A binder at this site on peptidyl-prolyl cis-trans isomerase had two chemistries to satisfy: a greasy pocket of aromatic and aliphatic side chains, and a rim of loops whose polar groups need partners once water is displaced. Here a 125-residue nanobody was mutated in steps, each mutant being built on and compared with the baseline, the best design so far. All structures and binding effects were computed rather than measured, and may be mistaken.

Target: MTAIANNHVVSFHYKLTNAEGETLDQSQGEPLAYLHGAGNIIPGLENALTGKAVGDKFTVNVPAAEGYGEYNPDLVQEVPAQMFQGVENIQPGMQFQAQTDDGVQIVTVKAVEGDNIVVDANFPLAGQDLTFEVEIVEIRDASQEELDHGHVHGVGGHHH

Starting nanobody: QVQLQESGGGLVQAGGSLRLSCTTSGFTRRIRALSWFRQAPGEEREFVGAIDLLRGSTYYADSVKGRFTISRDNAKNTFYLQMNSLKTEDTAVYYCAALRIIQLKIYDAGSYQYWGQGTQVTVSS

A model of the two together, with the target as the first chain:
């Protein structure tokens, strides 16, 4: 019985939910295939799949640090409403492009407080603990070409 | 299902500009990134640039930095690749693609499951 290890191509079904019970993503008919050990999927999930075998069904709880990162309150700022010139009726939940040292980033309006807008530059899923329901469908050795490229072959195409 | 359709390809002289569009539909789940790749004959698909919808950041391949810009019009469900100062080396089929939320490698074509049909860009000298 083959256990998932580095340099395997793993195919699996999953359903991803957050702590509020919202389904964020799931496989639909076709399993997702990835190259194990190459950092292709979020680390908490990859770590939990290590050692699993075909036919295993299980639930994985992934803390925010091993998912999309911890929430950073330093990324929340108050900015003057004037910076949104040309935008009418700014409301919480709206997203805007902001120029930063790293280029253009999207920020989310958290609150509107008179002449100031509170914006949040965190990932939308930062701080969220995640739950995966997983079923392992297939495990195979990666080809040399897949190892050389660091990913599964079949770009734009699926085997299904 | 997420569906993607490119448009705006064509023939352009070196030094010229071209704007590609990718119309998206079927976003019922969160998408990690919307990206452009390109493929010249006999070559593998090469990363061009992306907008990471979770981080809110844009990324570009070194070969196109300063010449290409990605932007998005949420009202039209469309994202764009503005290509300036085009070179003959930019000749390729350009594809838009979308990355699932759990996948990390924005630069790796093999991680993408949602692709457009491609649009040809030909840069003549």
């Amino acid at each position: 019985m083959t256990a998932i290890a580095n340099n395997h191509v793993v195919s699996f079904h999953y359903k991803l939910t957050n702590a509020e019970g919202e389904t964020l993503d799931q496989s639909q008919g076709e399993p997702l295939a990835y190259l194990h050990g190459a950092g292709n999927i979020i680390p908490g999930l990859e770590n939990a799949l290590t050692g699993k075998a075909v036919g295993d069904k299980f639930t994985v709880n992934v803390p925010a640090a091993e998912g999309y990162g911890e929430y950073n309150p330093d990324l929340v700022q108050e900015v003057p409403a004037q910076m949104f010139q040309g935008v009418e009726n700014i409301q919480p939940g709206m997203q805007f492009q902001a120029q930063t040292d790293d280029g253009v980033q999207i920020v989310t309006v958290k609150a509107v407080e008179g002449d100031n807008i509170v914006v949040d530059a965190n990932f939308p899923l930062a701080g969220q603990d995640l739950t995966f329901e997983v079923e392992i469908v297939e495990i195979r050795d990666a080809s040399q070409e897949e190892l050389d490229h660091g990913h599964v072959h079949g770009v734009g195409g699926h085997h299904h | 299902q997420v569906q993607l359709q490119e448009s705006g390809g064509g023939l352009v002289q070196a030094g010229g500009s071209l704007r590609l569009s990718c119309t998206t539909s079927g976003f019922t789940r969160r998408i990690r990134a919307l990206s452009w790749f390109r493929q010249a004959p006999g070559e593998e698909r090469e990363f061009v640039g992306a907008i990471d919808l979770l981080r809110g950041s844009t990324y570009y391949a070194d070969s196109v930095k300063g010449r290409f810009t990605i932007s998005r019009d949420n009202a039209k469900n469309t994202f764009y690749l503005q290509m300036n100062s085009l070179k003959t080396e930019d000749t390729a089929v350009y594809y838009c693609a979308a990355l699932r939320i759990i996948q990390l490698k924005i630069y790796d074509a093999g991680s993408y499951q949602y692709w457009g049909q491609g649009t040809q860009v030909t840069v003549s000298s």

Numbering is sequential along each chain, not an antibody scheme. In the starting model, CDR3 placed Ile102 among target Phe12, Tyr14, Leu32 and Phe132, then ran along the target loop spanning Ala38 to Ile42. CDR2 rested against target Phe123.

## Mutant 1: positions 55, 109 and 112

Arg55Ile, Ala109Ile and Tyr112His gave a mutant predicted to bind far worse. Arg55 in CDR2 had leaned on target Phe123, while the two CDR3 residues had no consistent partner. The mutant could not be placed reliably, so the cause stayed unclear.

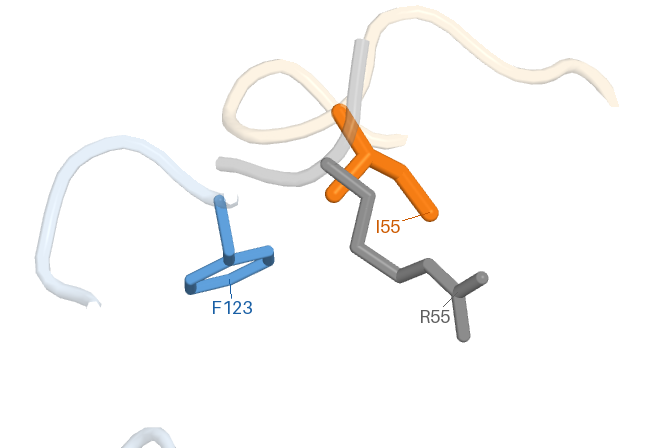
Arg55Ile beside target Phe123, with the old side chain gray, the new one orange and the target blue. Here and below, any dashes link polar atoms that lie close in one sampled model; only those that persist from model to model count as bonds in the text.

## Mutant 2: positions 54, 103 and 108

With Leu54Asp, Gln103Asp and Asp108Leu, predicted binding was far worse. Leu54 had covered target Phe123, Pro124 and Leu125, Gln103 target Leu32, and Asp108 target His151. No dependable complex emerged, plausibly because two carboxylates now faced nonpolar surfaces.

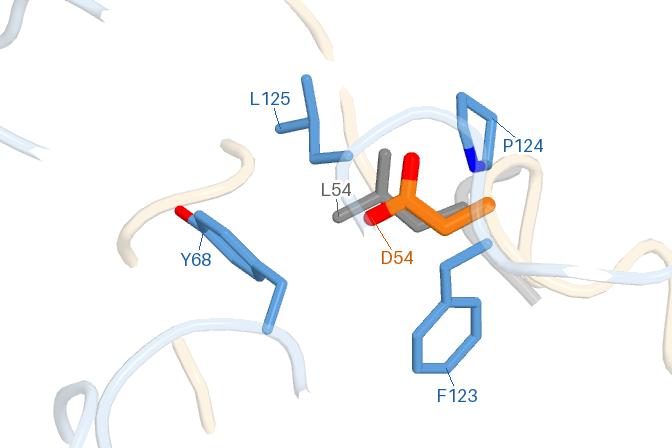
Leu54Asp laid onto the earlier pose, near target Tyr68, Phe123, Pro124 and Leu125.

## Mutant 3: positions 53 and 111

The Leu53Trp and Ser111Asn mutant was predicted to bind better and became the baseline. Ser111 had only grazed target Asn40, whereas the longer asparagine hydrogen-bonded to it. Neither residue at CDR2 position 53 held a steady contact here. The new bond was a likely contributor, though the mutations were not separated.

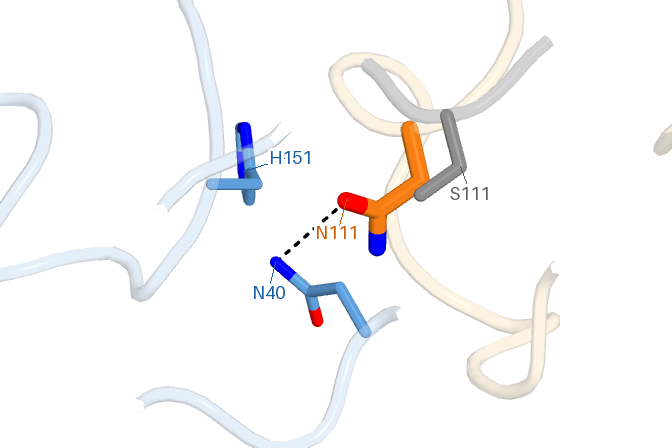
Ser111Asn with target Asn40 and His151.

## Mutant 4: positions 111 and 112

Asn111Phe with Tyr112Leu made modelled binding far worse and left the pose uncertain. A phenyl ring cannot replace the amide's hydrogen bond to target Asn40, which probably mattered more than Tyr112's faint touch on target Gly156.

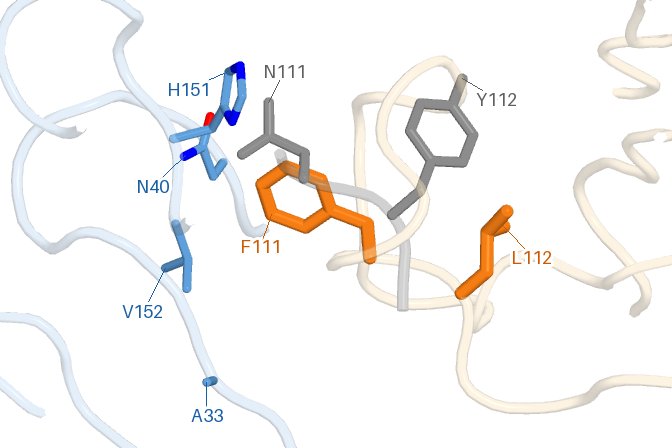
Asn111Phe and Tyr112Leu near target Ala33, Asn40, His151 and Val152.

## Mutant 5: positions 104 and 106

Carrying Leu104Asn and Ile106Pro in CDR3, the nanobody was predicted to bind better, and both mutations were kept. Leu104 had lain against target Asn40, Ile41 and Ile42. Asn104 retained the main-chain bond to target Asn40 and added hydrogen bonds to the backbone of target Gly39 and Ile41, apparently suiting this loop's exposed peptide groups. Binder position 106 had no steady contact before or after, but proline may have stiffened CDR3.

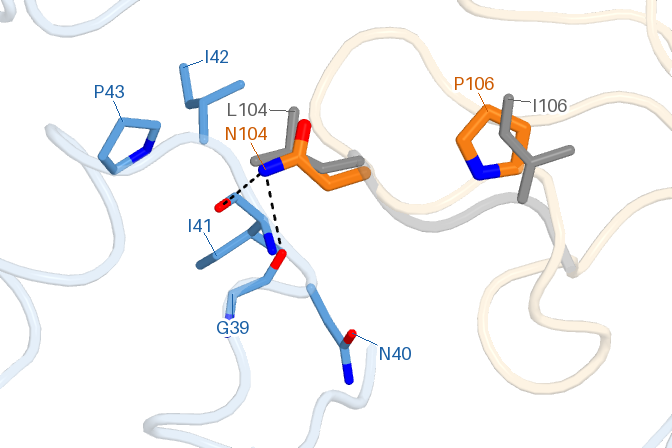
Leu104Asn and Ile106Pro with target Gly39 through Pro43.

## Mutant 6: positions 30 and 54

Arg30Asn plus Leu54Tyr was predicted to bind worse. In CDR1, position 30 traded contact with target Leu24 for a hydrogen bond to target Asp25. Tyr54 kept target Phe123 but exchanged target Tyr68 for target Ile106 and Pro124. The binder shifted and Trp53 lost a contact with target Phe123, perhaps to accommodate the larger side chain.

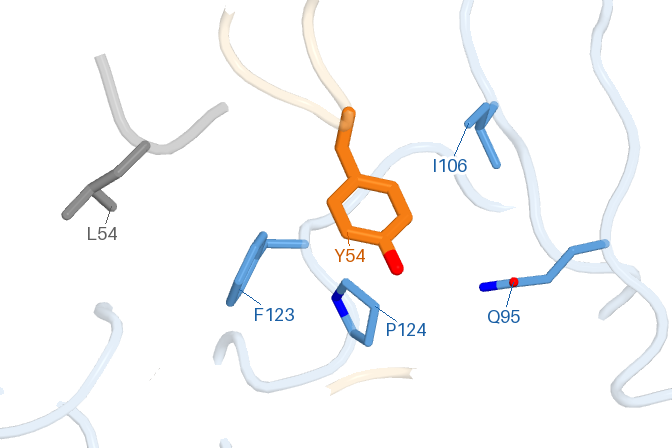
Leu54Tyr near target Gln95, Ile106, Phe123 and Pro124, with the old binder laid onto the new pose.

## Mutant 7: positions 104 and 111

The reversions Asn104Leu and Asn111Ser gave far worse predicted binding. They removed both amides that bonded to the target's Asn40 loop, and no reliable pose remained. Since the starting design had docked with leucine and serine, their effect may have depended on other residues, such as binder Pro106.

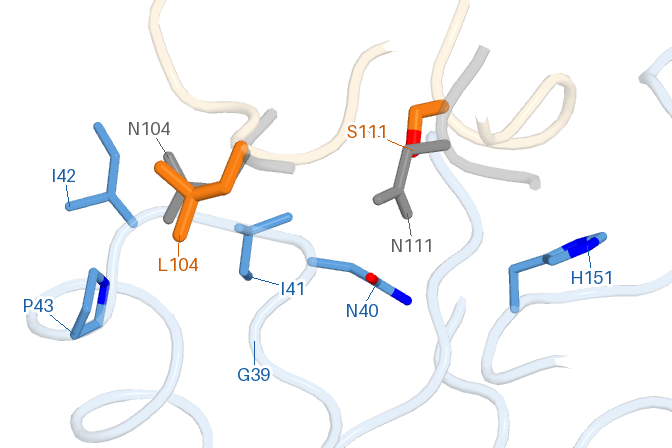
Asn104Leu and Asn111Ser with target Gly39 through Pro43 and His151.

## Mutant 8: positions 54, 102 and 112

Combining Leu54Tyr, Ile102Val and Tyr112Phe produced a design expected to bind far worse. Val102 still reached target Tyr14 and Phe132 but not Leu32, suggesting an underfilled pocket. Tyr54 again lost target Tyr68, and position 112 lost a marginal contact with target Val155, so valine could not take all the blame.

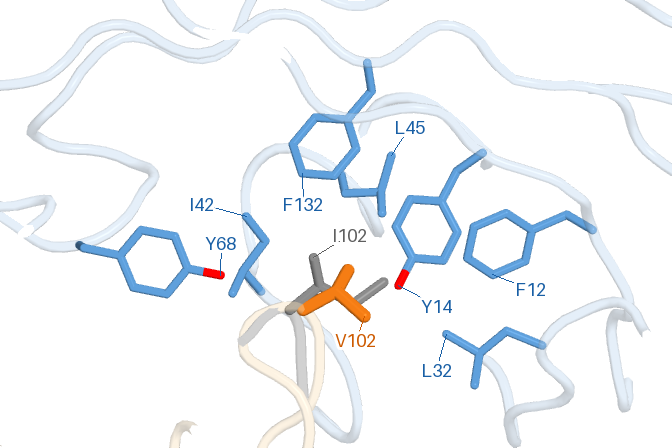
Ile102Val among target Phe12, Tyr14, Leu32, Ile42 and Phe132.

## Mutant 9: positions 30, 58 and 104

After Arg30Val, Thr58Met and Asn104Asp, computed binding was worse. Asp104 lost the bonds to the backbone of target Gly39 and Ile41, possibly because its side chain cannot donate hydrogen bonds. Met58 lost threonine's bond to the backbone of target Val104, while position 30 moved from target Leu24 to target Pro124 and Leu125.

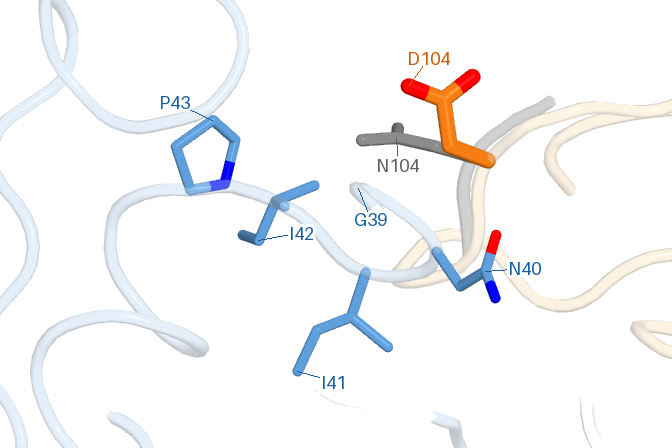
Asn104Asp beside target Gly39 through Pro43.

## Mutant 10: positions 58, 103 and 113

Thr58Asp, Gln103Phe and Gln113His yielded a nanobody predicted to bind better, the new baseline. Gln103 had touched target Leu32, while Phe103 reached both it and target Ile41, a plausible gain in hydrophobic burial. His113 stayed on target Leu32, and Asp58 gave up the bond to target Val104. Elsewhere, binder Arg72 gained a hydrogen bond to target Gln95.

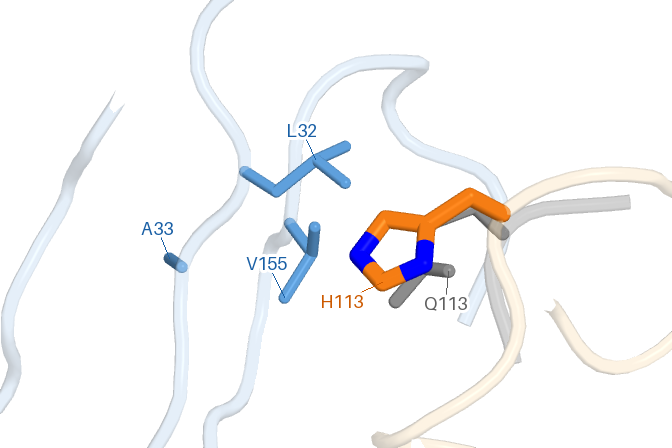
Gln113His with target Leu32, Ala33 and Val155.

## Mutant 11: positions 29, 105 and 111

The prediction for Arg29Phe, Lys105Gln and Asn111Ser was far worse binding. Position 29 stayed peripheral, but three hydrogen bonds disappeared: Lys105 to target Ala38, Asn111 to target Asn40, and the unmutated Asn104 to target Gly39. The hold on that loop seemed to loosen as a unit.

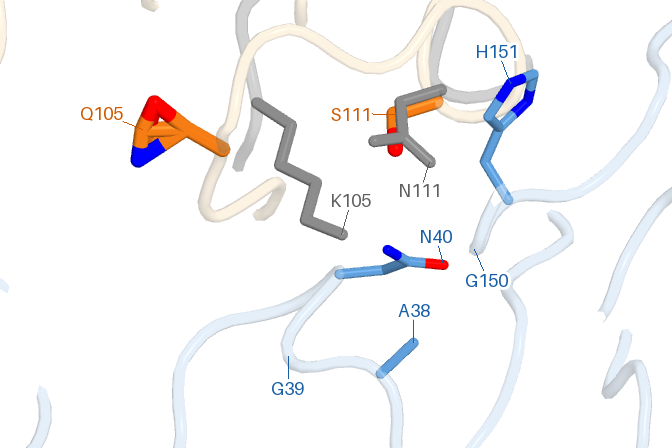
Lys105Gln and Asn111Ser near target Ala38, Gly39, Asn40 and His151.

## Mutant 12: positions 29 and 53

Arg29Leu with Trp53Gln left predicted binding about the same, so the baseline stood. By now Trp53 touched target Gln95, Ile106 and Phe123. Gln53 kept the latter two but lost the first, hydrogen bond included. Leu29 settled against target Leu24 and Asp25, which may have compensated.

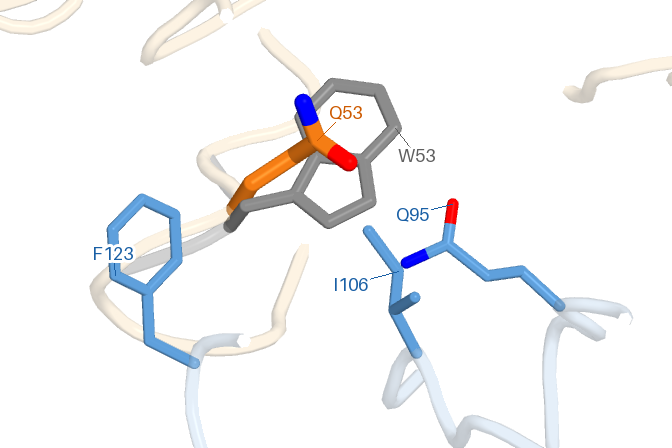
Trp53Gln with target Gln95, Ile106 and Phe123.

## Mutant 13: positions 100 and 105

With Arg100Gly and Lys105Asp, the design was predicted to bind far worse. Arg100 had formed a salt bridge with target Asp25, hydrogen-bonded to target Tyr14 and the Gln26 backbone, and rested on target Leu32. Lys105 had bonded to the backbone of target Ala38. Neither replacement held a contact, consistent with removing two long, positively charged donors.

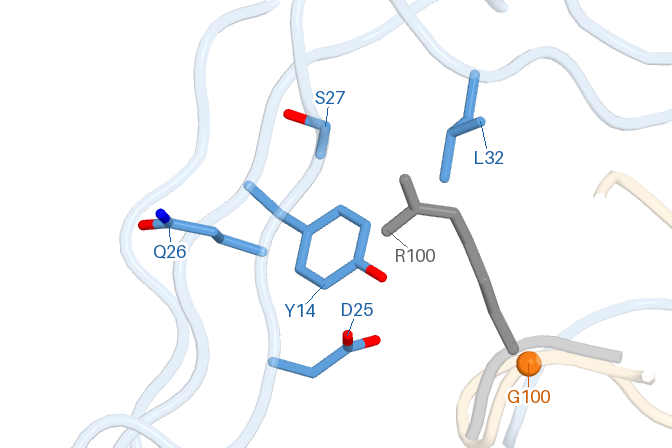
Arg100Gly with target Tyr14, Asp25, Gln26 and Leu32.

## Mutant 14: positions 29 and 113

Arg29Lys and His113Gly made predicted binding worse. Position 29 swapped a glancing contact with target Leu24 for one with target Pro124. Glycine left no side chain to meet target Leu32 and may have loosened CDR3. The main-chain bond from binder Gly56 to target Ile106 also vanished.

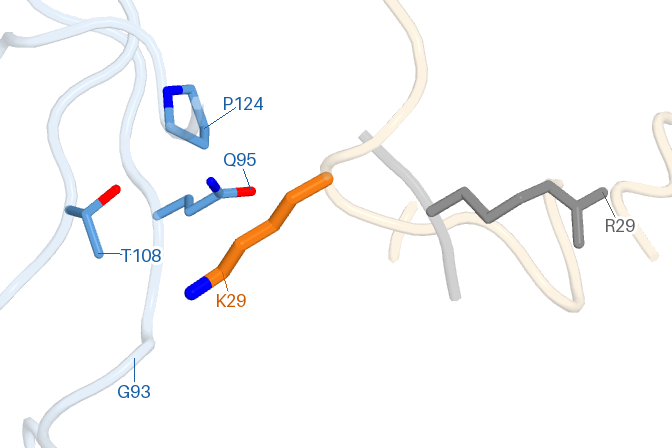
Arg29Lys near target Gly93, Gln95, Thr108 and Pro124, with the old binder laid onto the new pose.

## Mutant 15: positions 103 and 108

Phe103Ser plus Asp108Thr was expected to bind far worse. Serine lost the ring's contacts with target Leu32 and Ile41, only brushing target Asn40. Thr108 still met target His151, so lost packing at 103 was the likelier cause.

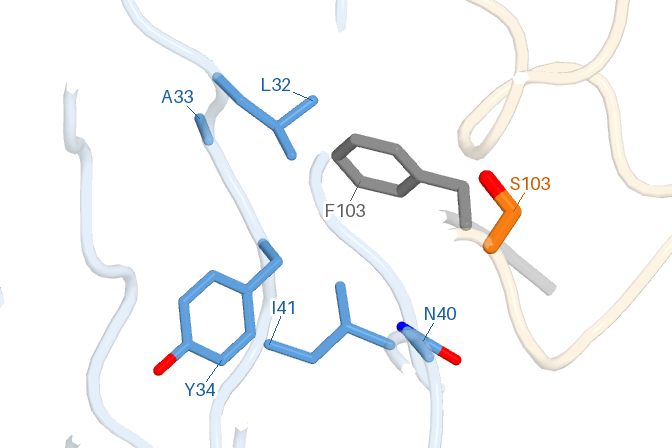
Phe103Ser with target Leu32, Tyr34, Asn40 and Ile41.

## Mutant 16: positions 29, 54 and 110

For Arg29Tyr, Leu54Ser and Gly110Ser, modelled binding was worse. Tyr29 spread across target Thr23 to Gln26, and Ser110 met target His151. However, the small, polar Ser54 lost target Tyr68, and binder Trp53 and Arg72 lost interactions with target Gln95. Those losses apparently outweighed the added contact.

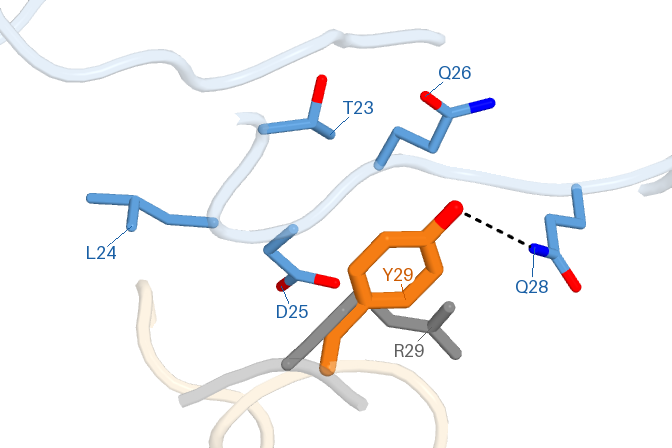
Arg29Tyr along target Thr23 through Gln26.

## Mutant 17: positions 103 and 114

Introducing Phe103Gln and Tyr114Lys gave a mutant predicted to bind worse. Gln103 kept target Leu32 but lost target Ile41, again suggesting that the ring's reach mattered. Lys114 also gave up tyrosine's light touch on target Asp25.

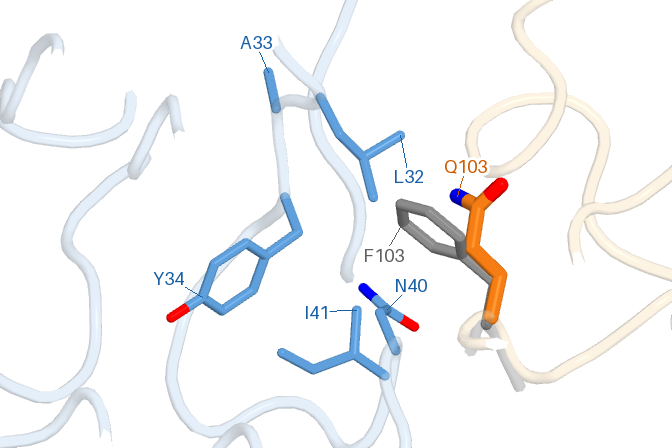
Phe103Gln with target Leu32, Tyr34, Asn40 and Ile41.

## Mutant 18: positions 53 and 105

Trp53Ser together with Lys105Asn led to worse predicted binding. Unlike glutamine earlier, Ser53 reached neither target Ile106 nor Phe123, and Asn105 lost the bond to target Ala38. Both side chains were probably too short.

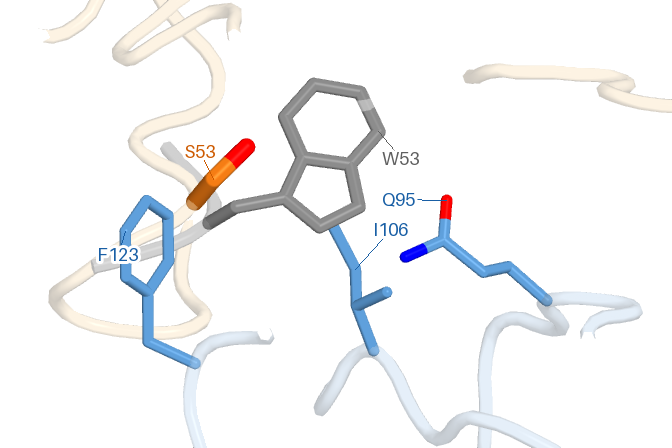
Trp53Ser with target Gln95, Ile106 and Phe123.

## The best design

Mutant 10 was the best overall and was predicted to bind far better than the start. It carried Leu53Trp, Thr58Asp, Gln103Phe, Leu104Asn, Ile106Pro, Ser111Asn and Gln113His.

Final sequence: QVQLQESGGGLVQAGGSLRLSCTTSGFTRRIRALSWFRQAPGEEREFVGAIDWLRGSDYYADSVKGRFTISRDNAKNTFYLQMNSLKTEDTAVYYCAALRIIFNKPYDAGNYHYWGQGTQVTVSS

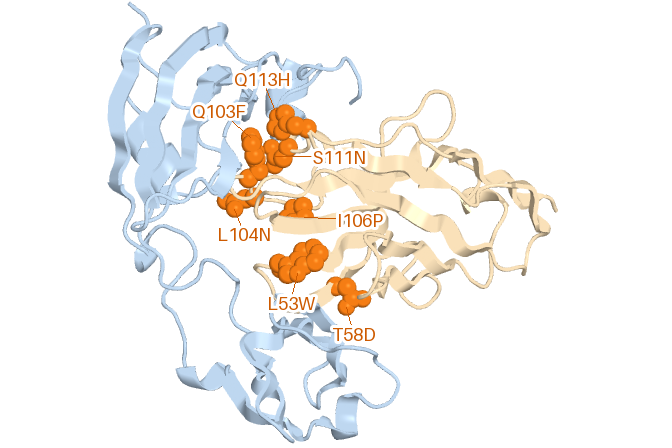
The final complex, with the target pale blue, the binder pale orange and the side chains changed from the start as orange spheres.

## What this target wanted

Mutations always came in groups, so preferences at single positions remained inferences. In CDR3, the predictions favored hydrophobic bulk at the centre: Ile102 in the aromatic pocket and Phe103 across target Leu32 and Ile41. Around it they favored hydrogen-bond donors, with Arg100 facing target Asp25, and Asn104, Lys105 and Asn111 holding the target loop from Ala38 to Ile41. His113 added contact with target Leu32.

In CDR2, the models favored leucine at 54, against target Tyr68 and Phe123, and a side chain at 53 long enough to reach target Ile106 and Phe123. They disfavored mutants that shrank the hydrophobic anchors, removed the donors, put tyrosine at 54 or placed aspartate at 54, 103, 104 or 105. No mutant that altered CDR1 improved predicted binding.